# Side-chain changes in a minibinder against a DUF447 protein

The target was a DUF447 domain-containing protein from candidate division MSBL1.

Target sequence: MTILQKIGLDSKSPAETILTTYNQNETPHMSAIGIQTVNEDKIKMKLYTGTKTLQNIQNKKAATINIVNNAVFLSKQGLPEIFSRKIKSSDFAKAKNVNSPYLKQADAIIEFKVEKTIEKTVSDRIGKSNITEVIGSVKNMEVKNSYPHPFKRAEFYLIESAILATKAIESKKRQKEKLAHEYVEKIEIFKNKCEKIAPESRELKTISEILDYFE

Starting binder: SRKGKEPLNRDEKNDQIEKYFELSDEIEDLLEELLKEHPEKKKDIEKIKKAISEFKDVFYHNPYLIADDFREYIKKKAKDVDPEIEDIVNEVLN

Predicted structure:
Amino acid sequence: MTILQKIGLDSKSPAETILTTYNQNETPHMSAIGIQTVNEDKIKMKLYTGTKTLQNIQNKKAATINIVNNAVFLSKQGLPEIFSRKIKSSDFAKAKNVNSPYLKQADAIIEFKVEKTIEKTVSDRIGKSNITEVIGSVKNMEVKNSYPHPFKRAEFYLIESAILATKAIESKKRQKEKLAHEYVEKIEIFKNKCEKIAPESRELKTISEILDYFE
Amino acid sequence: SRKGKEPLNRDEKNDQIEKYFELSDEIEDLLEELLKEHPEKKKDIEKIKKAISEFKDVFYHNPYLIADDFREYIKKKAKDVDPEIEDIVNEVLN
Repeated sequence: MTILQKIGLDSKSPAETILTTYNQNETPHMSAIGIQTVNEDKIKMKLYTGTKTLQNIQNKKAATINIVNNAVFLSKQGLPEIFSRKIKSSDFAKAKNVNSPYLKQADAIIEFKVEKTIEKTVSDRIGKSNITEVIGSVKNMEVKNSYPHPFKRAEFYLIESAILATKAIESKKRQKEKLAHEYVEKIEIFKNKCEKIAPESRELKTISEILDYFE
Repeated sequence: SRKGKEPLNRDEKNDQIEKYFELSDEIEDLLEELLKEHPEKKKDIEKIKKAISEFKDVFYHNPYLIADDFREYIKKKAKDVDPEIEDIVNEVLN
């Protein structure tokens, strides 16, 4: 069983993680990212053109993948337009084998070096986007916490809501207001489902904050 | 401290981490503003920032530590620094 298989990564579907990189001035940067394996020791991810993360990847050729069993934290990092928390250097430490920071909070980290980048144009209902597919090799993995984390439906409703929110934001940026409204209506469905099963949850509060942004 | 009690489960720990962020972020932001106005206080400001960073090194994976442990730790560290810095710490943590 490979290092990647031990933590449940595969090529079949993306896993939601936090990618950390160094800015040019050696300060840490983080963003939410979906990752998949390419094979037993290589990982791929897709980064939109014009992001700071892509710039840092191109400059440093290194990153750390952080597995964080905290859907609220993860979702907020994926929505910087809604949840703007200033980066605190005290949240990070330096990775041992690559020139990259890692999150002290992470339950597991994967140290990663860039081998190949492939530029692509993709299209969907929102429009065309330029992406860069980044492929690289695992240089180290460290598990910091293996305590069980049972499946919680509230976390899934929040993660899906956060993904829909990224689409609604992009749709609004492209002046596709009807499409943005369709995405927001789907988030409202997930809020209602979350409220029914977990009315006092941090996940429900976060979905509600997401919806408040679109008012 | 939860010494001698049940350790936090993952969800309880995640809740404590969020409470911790609320406190530590506010202190760090206020200290950065103070540093801009009073660069002569840099040494004491950095002492508190270092204490915050060191607590984060042990906090995340210790299921017996809660946000109140941070309050106690930083209030203790703040007793030895410039009174204006101690006032900021106490204003946030009280």

All structures and binding outcomes described here were computed, and none was measured.

## The first two helices and the loop after helix 2

Once F21E/K56M/V58E/H61N was introduced, the binder was predicted to be far weaker than the starting design, which served as the reference. In that design, binder Phe21 lay against target Phe73 and Arg85, binder Lys56 paired with target Asp91, and binder His61 hydrogen-bonded to the backbone of target Ala106. Binder Val58 had no steady partner. The variant could not be placed reliably, and with several contact sites altered together, no single change could be blamed.

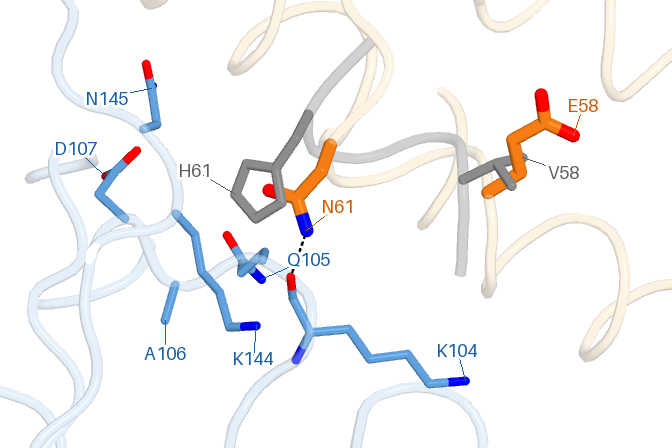
H61N and V58E near target Lys104, Ala106 and Lys144, with old side chains gray, new ones orange and target residues blue. These views use one predicted model apiece and draw its polar contacts as dashes; the description keeps to bonds found in a majority of the models.

D11T/D15V/H61Y was flagged for a predicted loss of affinity. It removed the charge that paired binder Asp11 with target Lys152, took away the acid beside target Arg202, and put a larger ring at binder position 61. No dependable complex emerged, but losing acids next to basic target residues was a plausible cost.

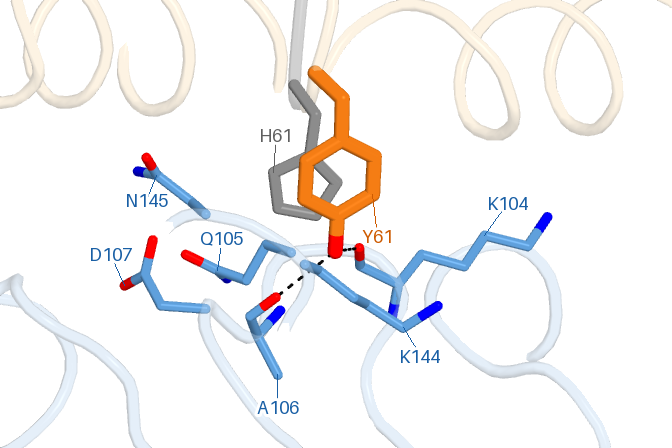
H61Y beside target Gln105, Ala106 and Lys144.

If tested, N14Y/F21D/K56M/H61G was expected to finish far behind the reference. Binder Asn14 had hydrogen-bonded to the backbone of target Asn69, but the new contacts were unknown because the binding mode was uncertain. Methionine could not replace the salt bridge to target Asp91, and glycine left no side chain to reach target Ala106.

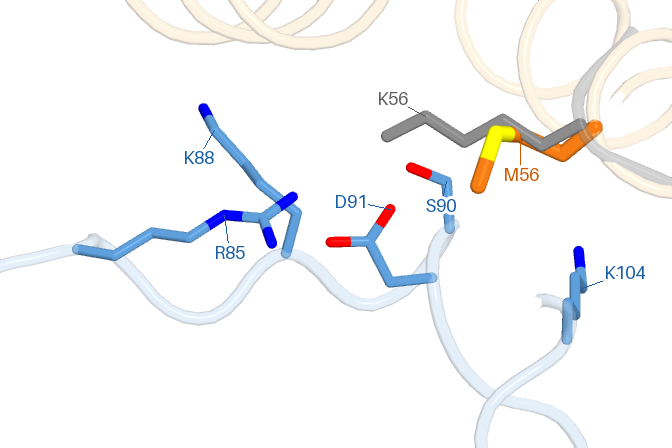
K56M among target Arg85, Ser90 and Asp91.

The N14Y/F21E/K56M variant's modelled affinity sank below the reference. It also lacked a trustworthy placement, although the drop was smaller than in the previous variant. Keeping binder His61 may have softened the loss, but the acid at position 21 differed too.

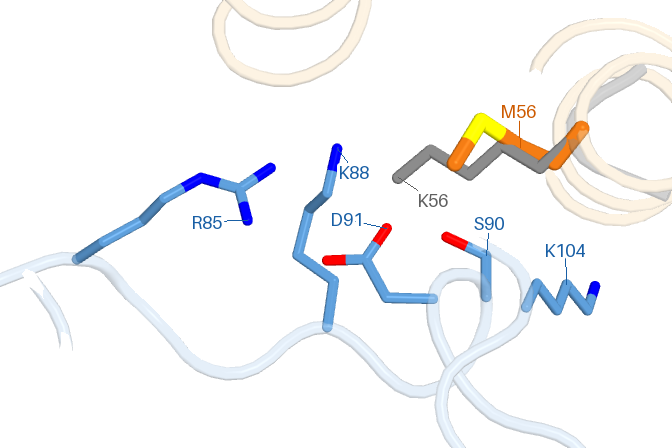
K56M with target Lys88, Ser90, Asp91 and Lys104.

According to the model, D25Q/S53Q/Y60F likely diminished binding greatly. Binder Asp25 had formed a salt bridge with target Arg85, binder Ser53 had hydrogen-bonded to target Lys104, and binder Tyr60 had rested on target Lys104 and Gln105. The variant removed a charge, lengthened a small side chain and deleted the tyrosine's hydroxyl. Without a reliable structure, any of these could have mattered.

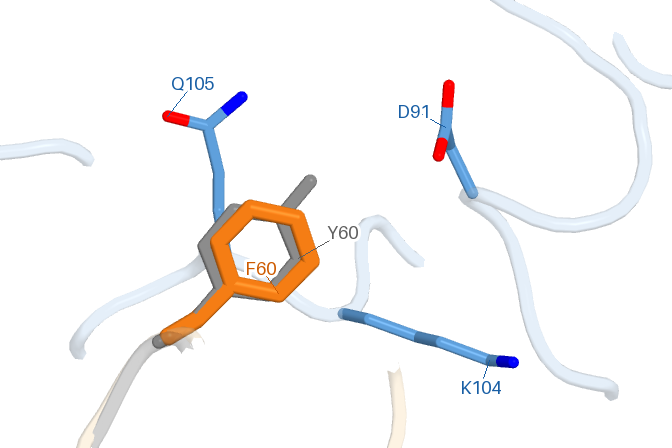
Y60F next to target Asp91, Lys104 and Gln105.

## Helix 1 and the scaffold behind it

With N14L/F21Q/P83D in place, the design became a tighter binder in the prediction, and it took over as the reference. Binder Leu14 gave up the hydrogen bond to target Asn69 but lay against target Asn70 and Arg202. A leucine can cover the aliphatic part of such polar side chains, which may have helped. Binder Gln21 only grazed target Arg85, Asp91 and Gln105, while binder Asp83 in helix 4 had no steady partner. Binder Arg10 also switched its salt bridge from target Asp107 to Glu155, so the source of the gain stayed open.

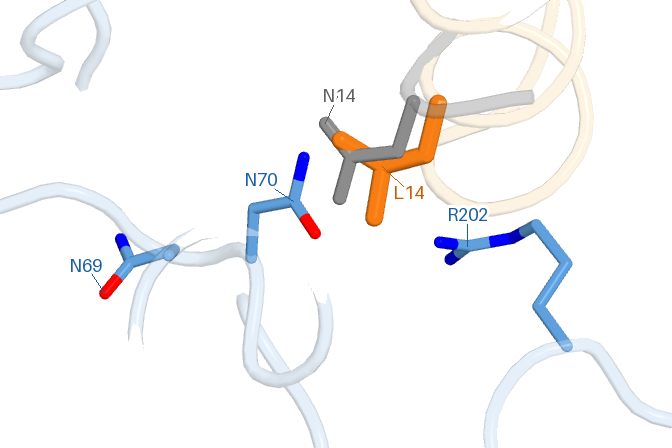
N14L facing target Asn69, Asn70 and Arg202.

Y20L/L30K/E37K/I74L drew a flag for a large computed gain in affinity, and all four changes were carried into a new reference. None of these positions, three in helix 1 and one in helix 3, steadily touched the target before or after. The contacts therefore did not explain the result. Better packing or helix stability within the binder was one possibility.

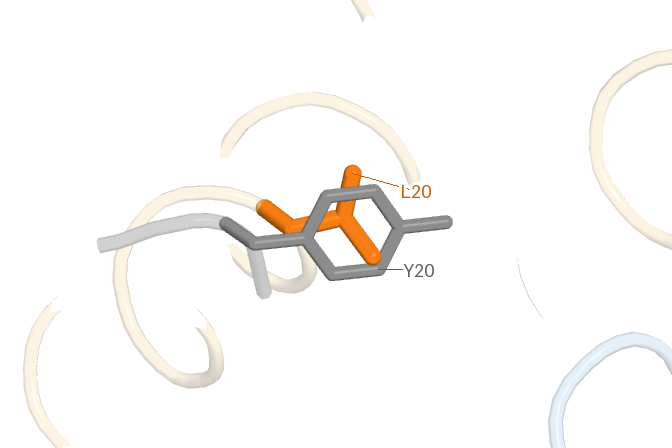
Y20L on the binder, with no target residue close enough to draw.

In a test, Q16E/A67V/D80K would be expected to come out about level with the reference, and it was not kept. These positions, in helix 1, helix 3 and a loop, made no lasting target contact in either form. Binder Asp15 came to rest on target Arg202, with no evident net benefit.

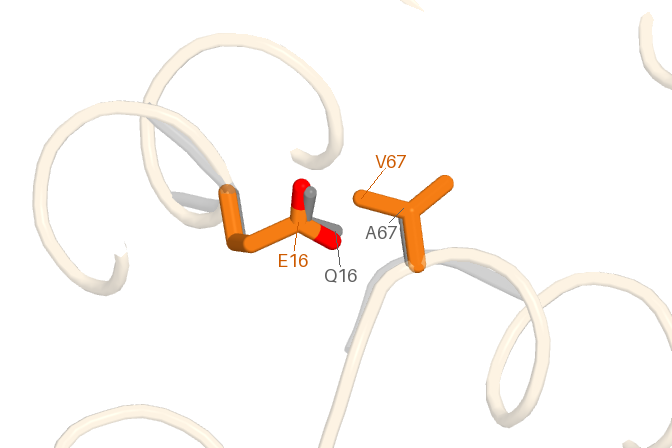
Q16E and A67V on the binder, with no target residue near enough to show.

## Contacts with the target's basic side chains

The R10P/E28D/D57S variant's predicted affinity fell below the reference. Binder Arg10 had hydrogen-bonded to target Asn69 and His149 and paired with target Glu155, and proline kept none of this. Binder Ser57 offered target Lys104 a hydrogen bond in place of a salt bridge, while binder Asp28 traded a hydrogen bond to target Ser90 for a salt bridge with Lys88. That new pairing apparently could not offset the losses.

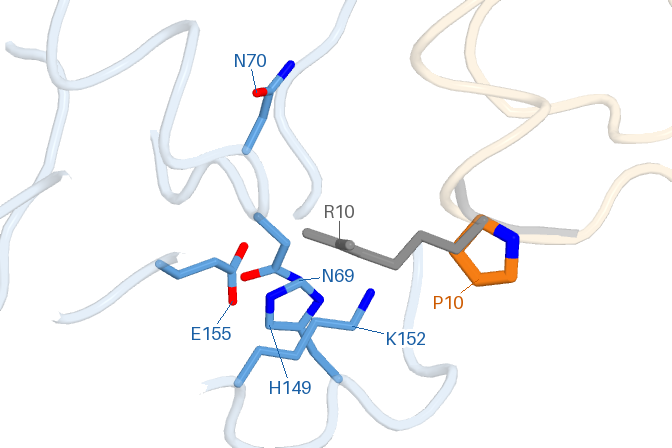
R10P near target Asn69, His149 and Glu155.

By the model's account, L14N/D29W/Y60T/H61S likely cut binding sharply. Binder Asn14 regained its bond to target Asn69 but lost touch with Arg202, and binder Trp29 merely brushed target Lys88, formerly a salt-bridge partner. In the binder's loop, Thr60 lost contact with target Asp91 and Lys104, and Ser61 lost the hydrogen bonds to the backbone of target Lys104 and Ala106. The smaller loop residues probably lacked the reach for this surface.

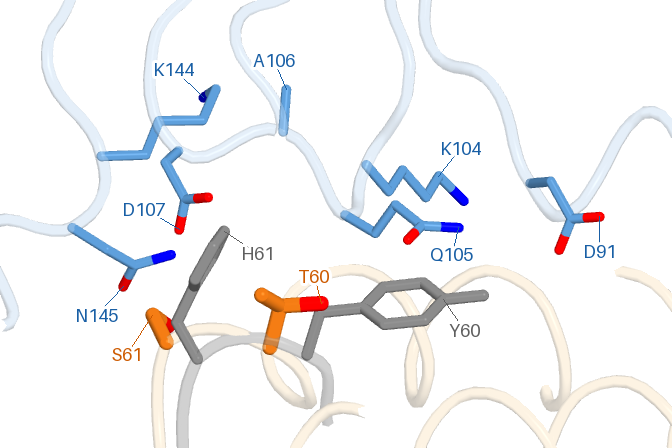
H61S and Y60T alongside target Asp91, Lys104, Gln105 and Ala106.

After D11Q/D15W/D25W went in, the modelled binder was neither clearly tighter nor weaker, so the reference stood. Binder Gln11 held target Lys152 through a hydrogen bond, and binder Trp15 leaned on target Arg202. Binder Trp25 spread over target Arg85, Ile87 and Lys88 and hydrogen-bonded to Asp91. The added packing may have compensated for the salt bridges lost at binder positions 11 and 25.

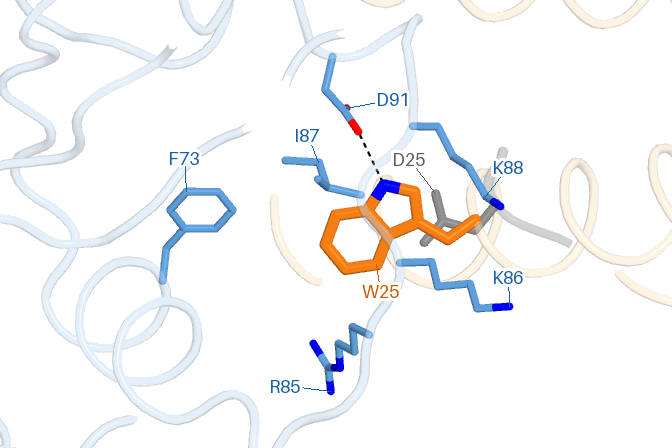
D25W among target Arg85, Ile87, Lys88 and Asp91.

The flag on E18Q/D29N/S53N was a predicted drop in affinity. Binder Asn29 reduced the salt bridge with target Lys88 to a hydrogen bond, and binder Gln18 removed a negative charge near target Lys76 and Arg202. Binder Asn53 kept the serine's contacts with target Ser90 and Lys104. Weaker attraction to this basic surface thus seemed the likelier cause.

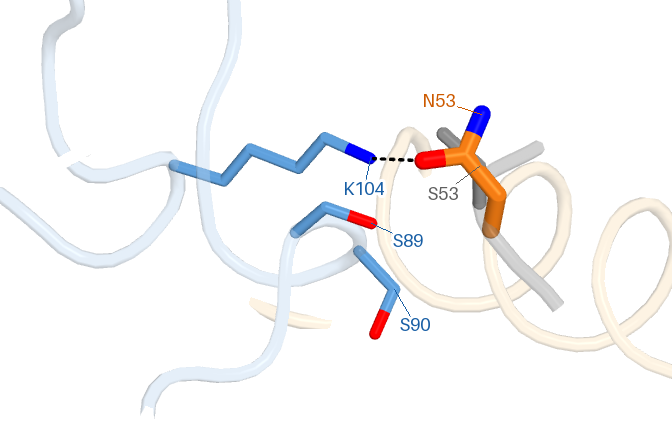
S53N beside target Ser89, Ser90 and Lys104.

## Around target Asp91 and Asn69

Put to a test, R10E/D25Y/K56D was expected to trail the reference by a wide margin. Its position on the target was unresolved, but the old contacts suggested a reason. Binder Arg10 and Lys56 had paired with target Glu155 and Asp91, so both charge reversals would set acid against acid. Binder Tyr25 also lacked the charge that had paired with target Arg85.

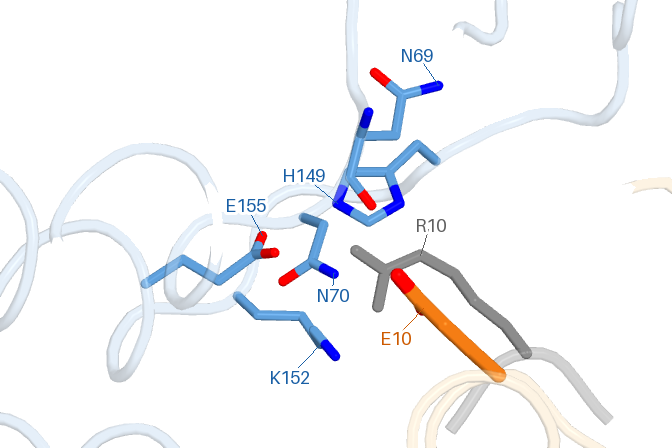
R10E with target His149, Lys152 and Glu155.

The Q21K/K56H/D57Y variant's computed affinity dropped far below the reference. Binder Lys21 formed a salt bridge with target Asp91, but binder His56 lost that pairing and the hydrogen bond to target Ser90. Binder Tyr57 still lay on target Lys104, without a complementary charge. Binder Asp25, Tyr60 and His61 lost polar contacts as well, suggesting that the disturbance spread beyond the changed sites.

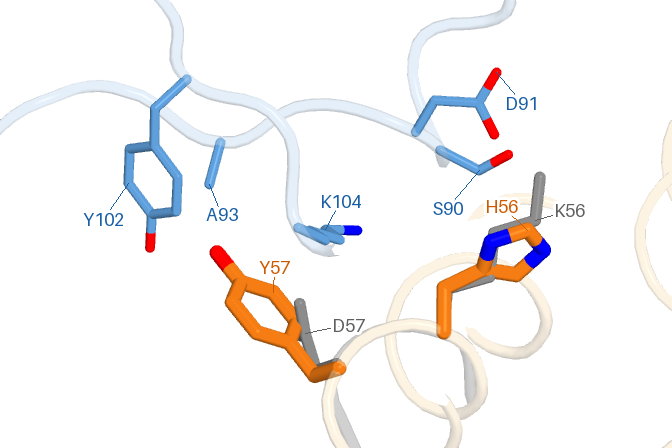
K56H and D57Y near target Ser90, Asp91 and Lys104.

Going by the model, L14Y/Q21E/D80K likely had little effect on binding, and it was not carried forward. Binder Tyr14 kept the packing against target Asn70 and Arg202 and bonded to the backbone of Asn69, while binder Arg10 lost its own bond there. Binder Glu21 stayed on target Arg85 but sat near the like-charged Asp91. Gains and losses may have cancelled.

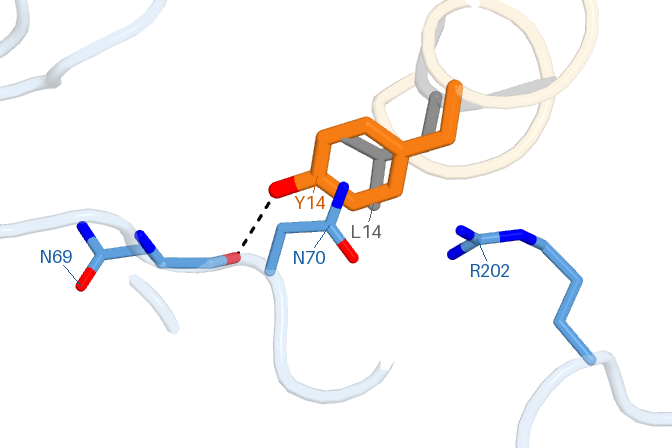
L14Y facing target Asn69, Asn70 and Arg202.

Once E28Q/K56Y/H61Q was made, the binder became much weaker in the prediction. Binder Gln28 preserved the hydrogen bond to target Ser90, whereas binder Tyr56 only rested on that serine and lost the salt bridge to target Asp91. Binder Gln61 still reached the backbone of target Lys104, but no longer Ala106 or Lys144. The losses at binder positions 56 and 61 were the more plausible causes.

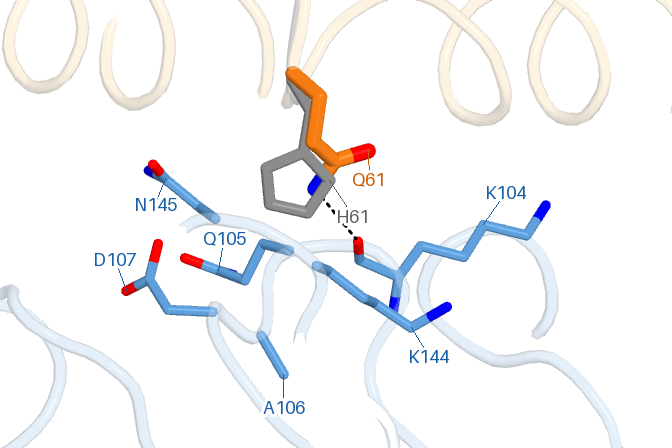
H61Q next to target Lys104, Ala106 and Lys144.

R10K/K49F/E86R was flagged for a predicted affinity gain and became the reference. Binder Lys10 kept the hydrogen bond to the backbone of target Asn69 and the packing on His149. It paired with target Asp107 instead of Glu155 and no longer sat close to target Lys152, which may have eased repulsion. Binder Asp29 gained a salt bridge with target Lys86, while binder Tyr60 lost its bond to target Asp91. Binder Phe49 and Arg86 had no steady target partners, though either could have acted indirectly.

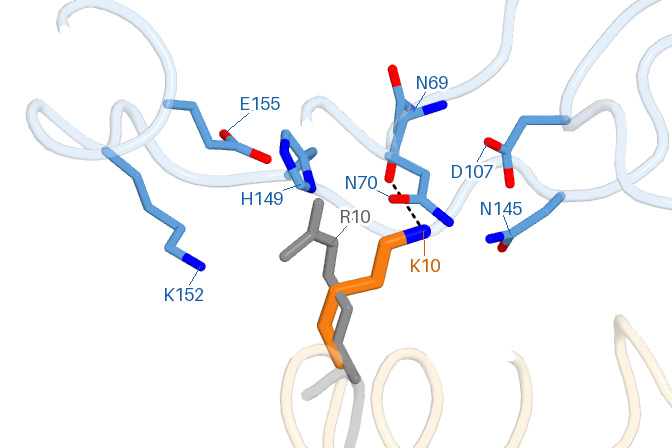
R10K among target Asn69, Asp107, His149 and Lys152.

## The whole interface

The best design combined N14L/F21Q/P83D, Y20L/L30K/E37K/I74L and R10K/K49F/E86R. It was predicted to bind far better than the start, with a confidently modelled interface.

Final binder: SRKGKEPLNKDEKLDQIEKLQELSDEIEDKLEELLKKHPEKKKDIEKIFKAISEFKDVFYHNPYLIADDFREYLKKKAKDVDDEIRDIVNEVLN

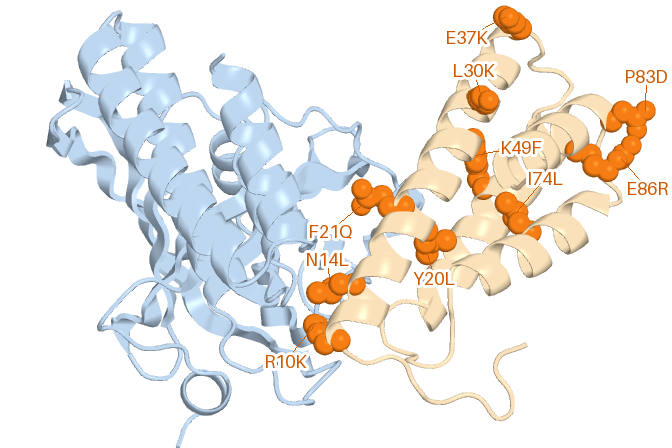
The final complex, with the target pale blue, the binder pale orange and side chains that differ from the start as orange spheres.

Along binder helix 1, the predictions favored a positive residue at position 10, with lysine reaching target Asp107. Leucine at binder position 14 and glutamine at 21 suited the site, although tyrosine and glutamate were tolerated there together. The binder's Asp11, Glu18, Asp25 and Asp29 matched the target's lysines and arginines, and binder Glu28 bonded to target Ser90. Neutral residues at 11 and 25 broke even in a variant that added tryptophan packing.

In binder helix 2 and the following loop, the predictions favored Ser53 and Asp57 against target Lys104, Lys56 against target Asp91, and the rings of binder Tyr60 and His61 along target residues 104 to 106. Every variant that replaced binder Lys56 or His61 fared worse, though always with other changes present. Positions outside the interface also deserved attention, since one such set brought a large predicted gain. The changes to avoid appeared to be charge reversal at binder position 10 or 56, proline at 10, smaller loop residues at 60 and 61, and the removal of acids facing the basic surface without compensating packing.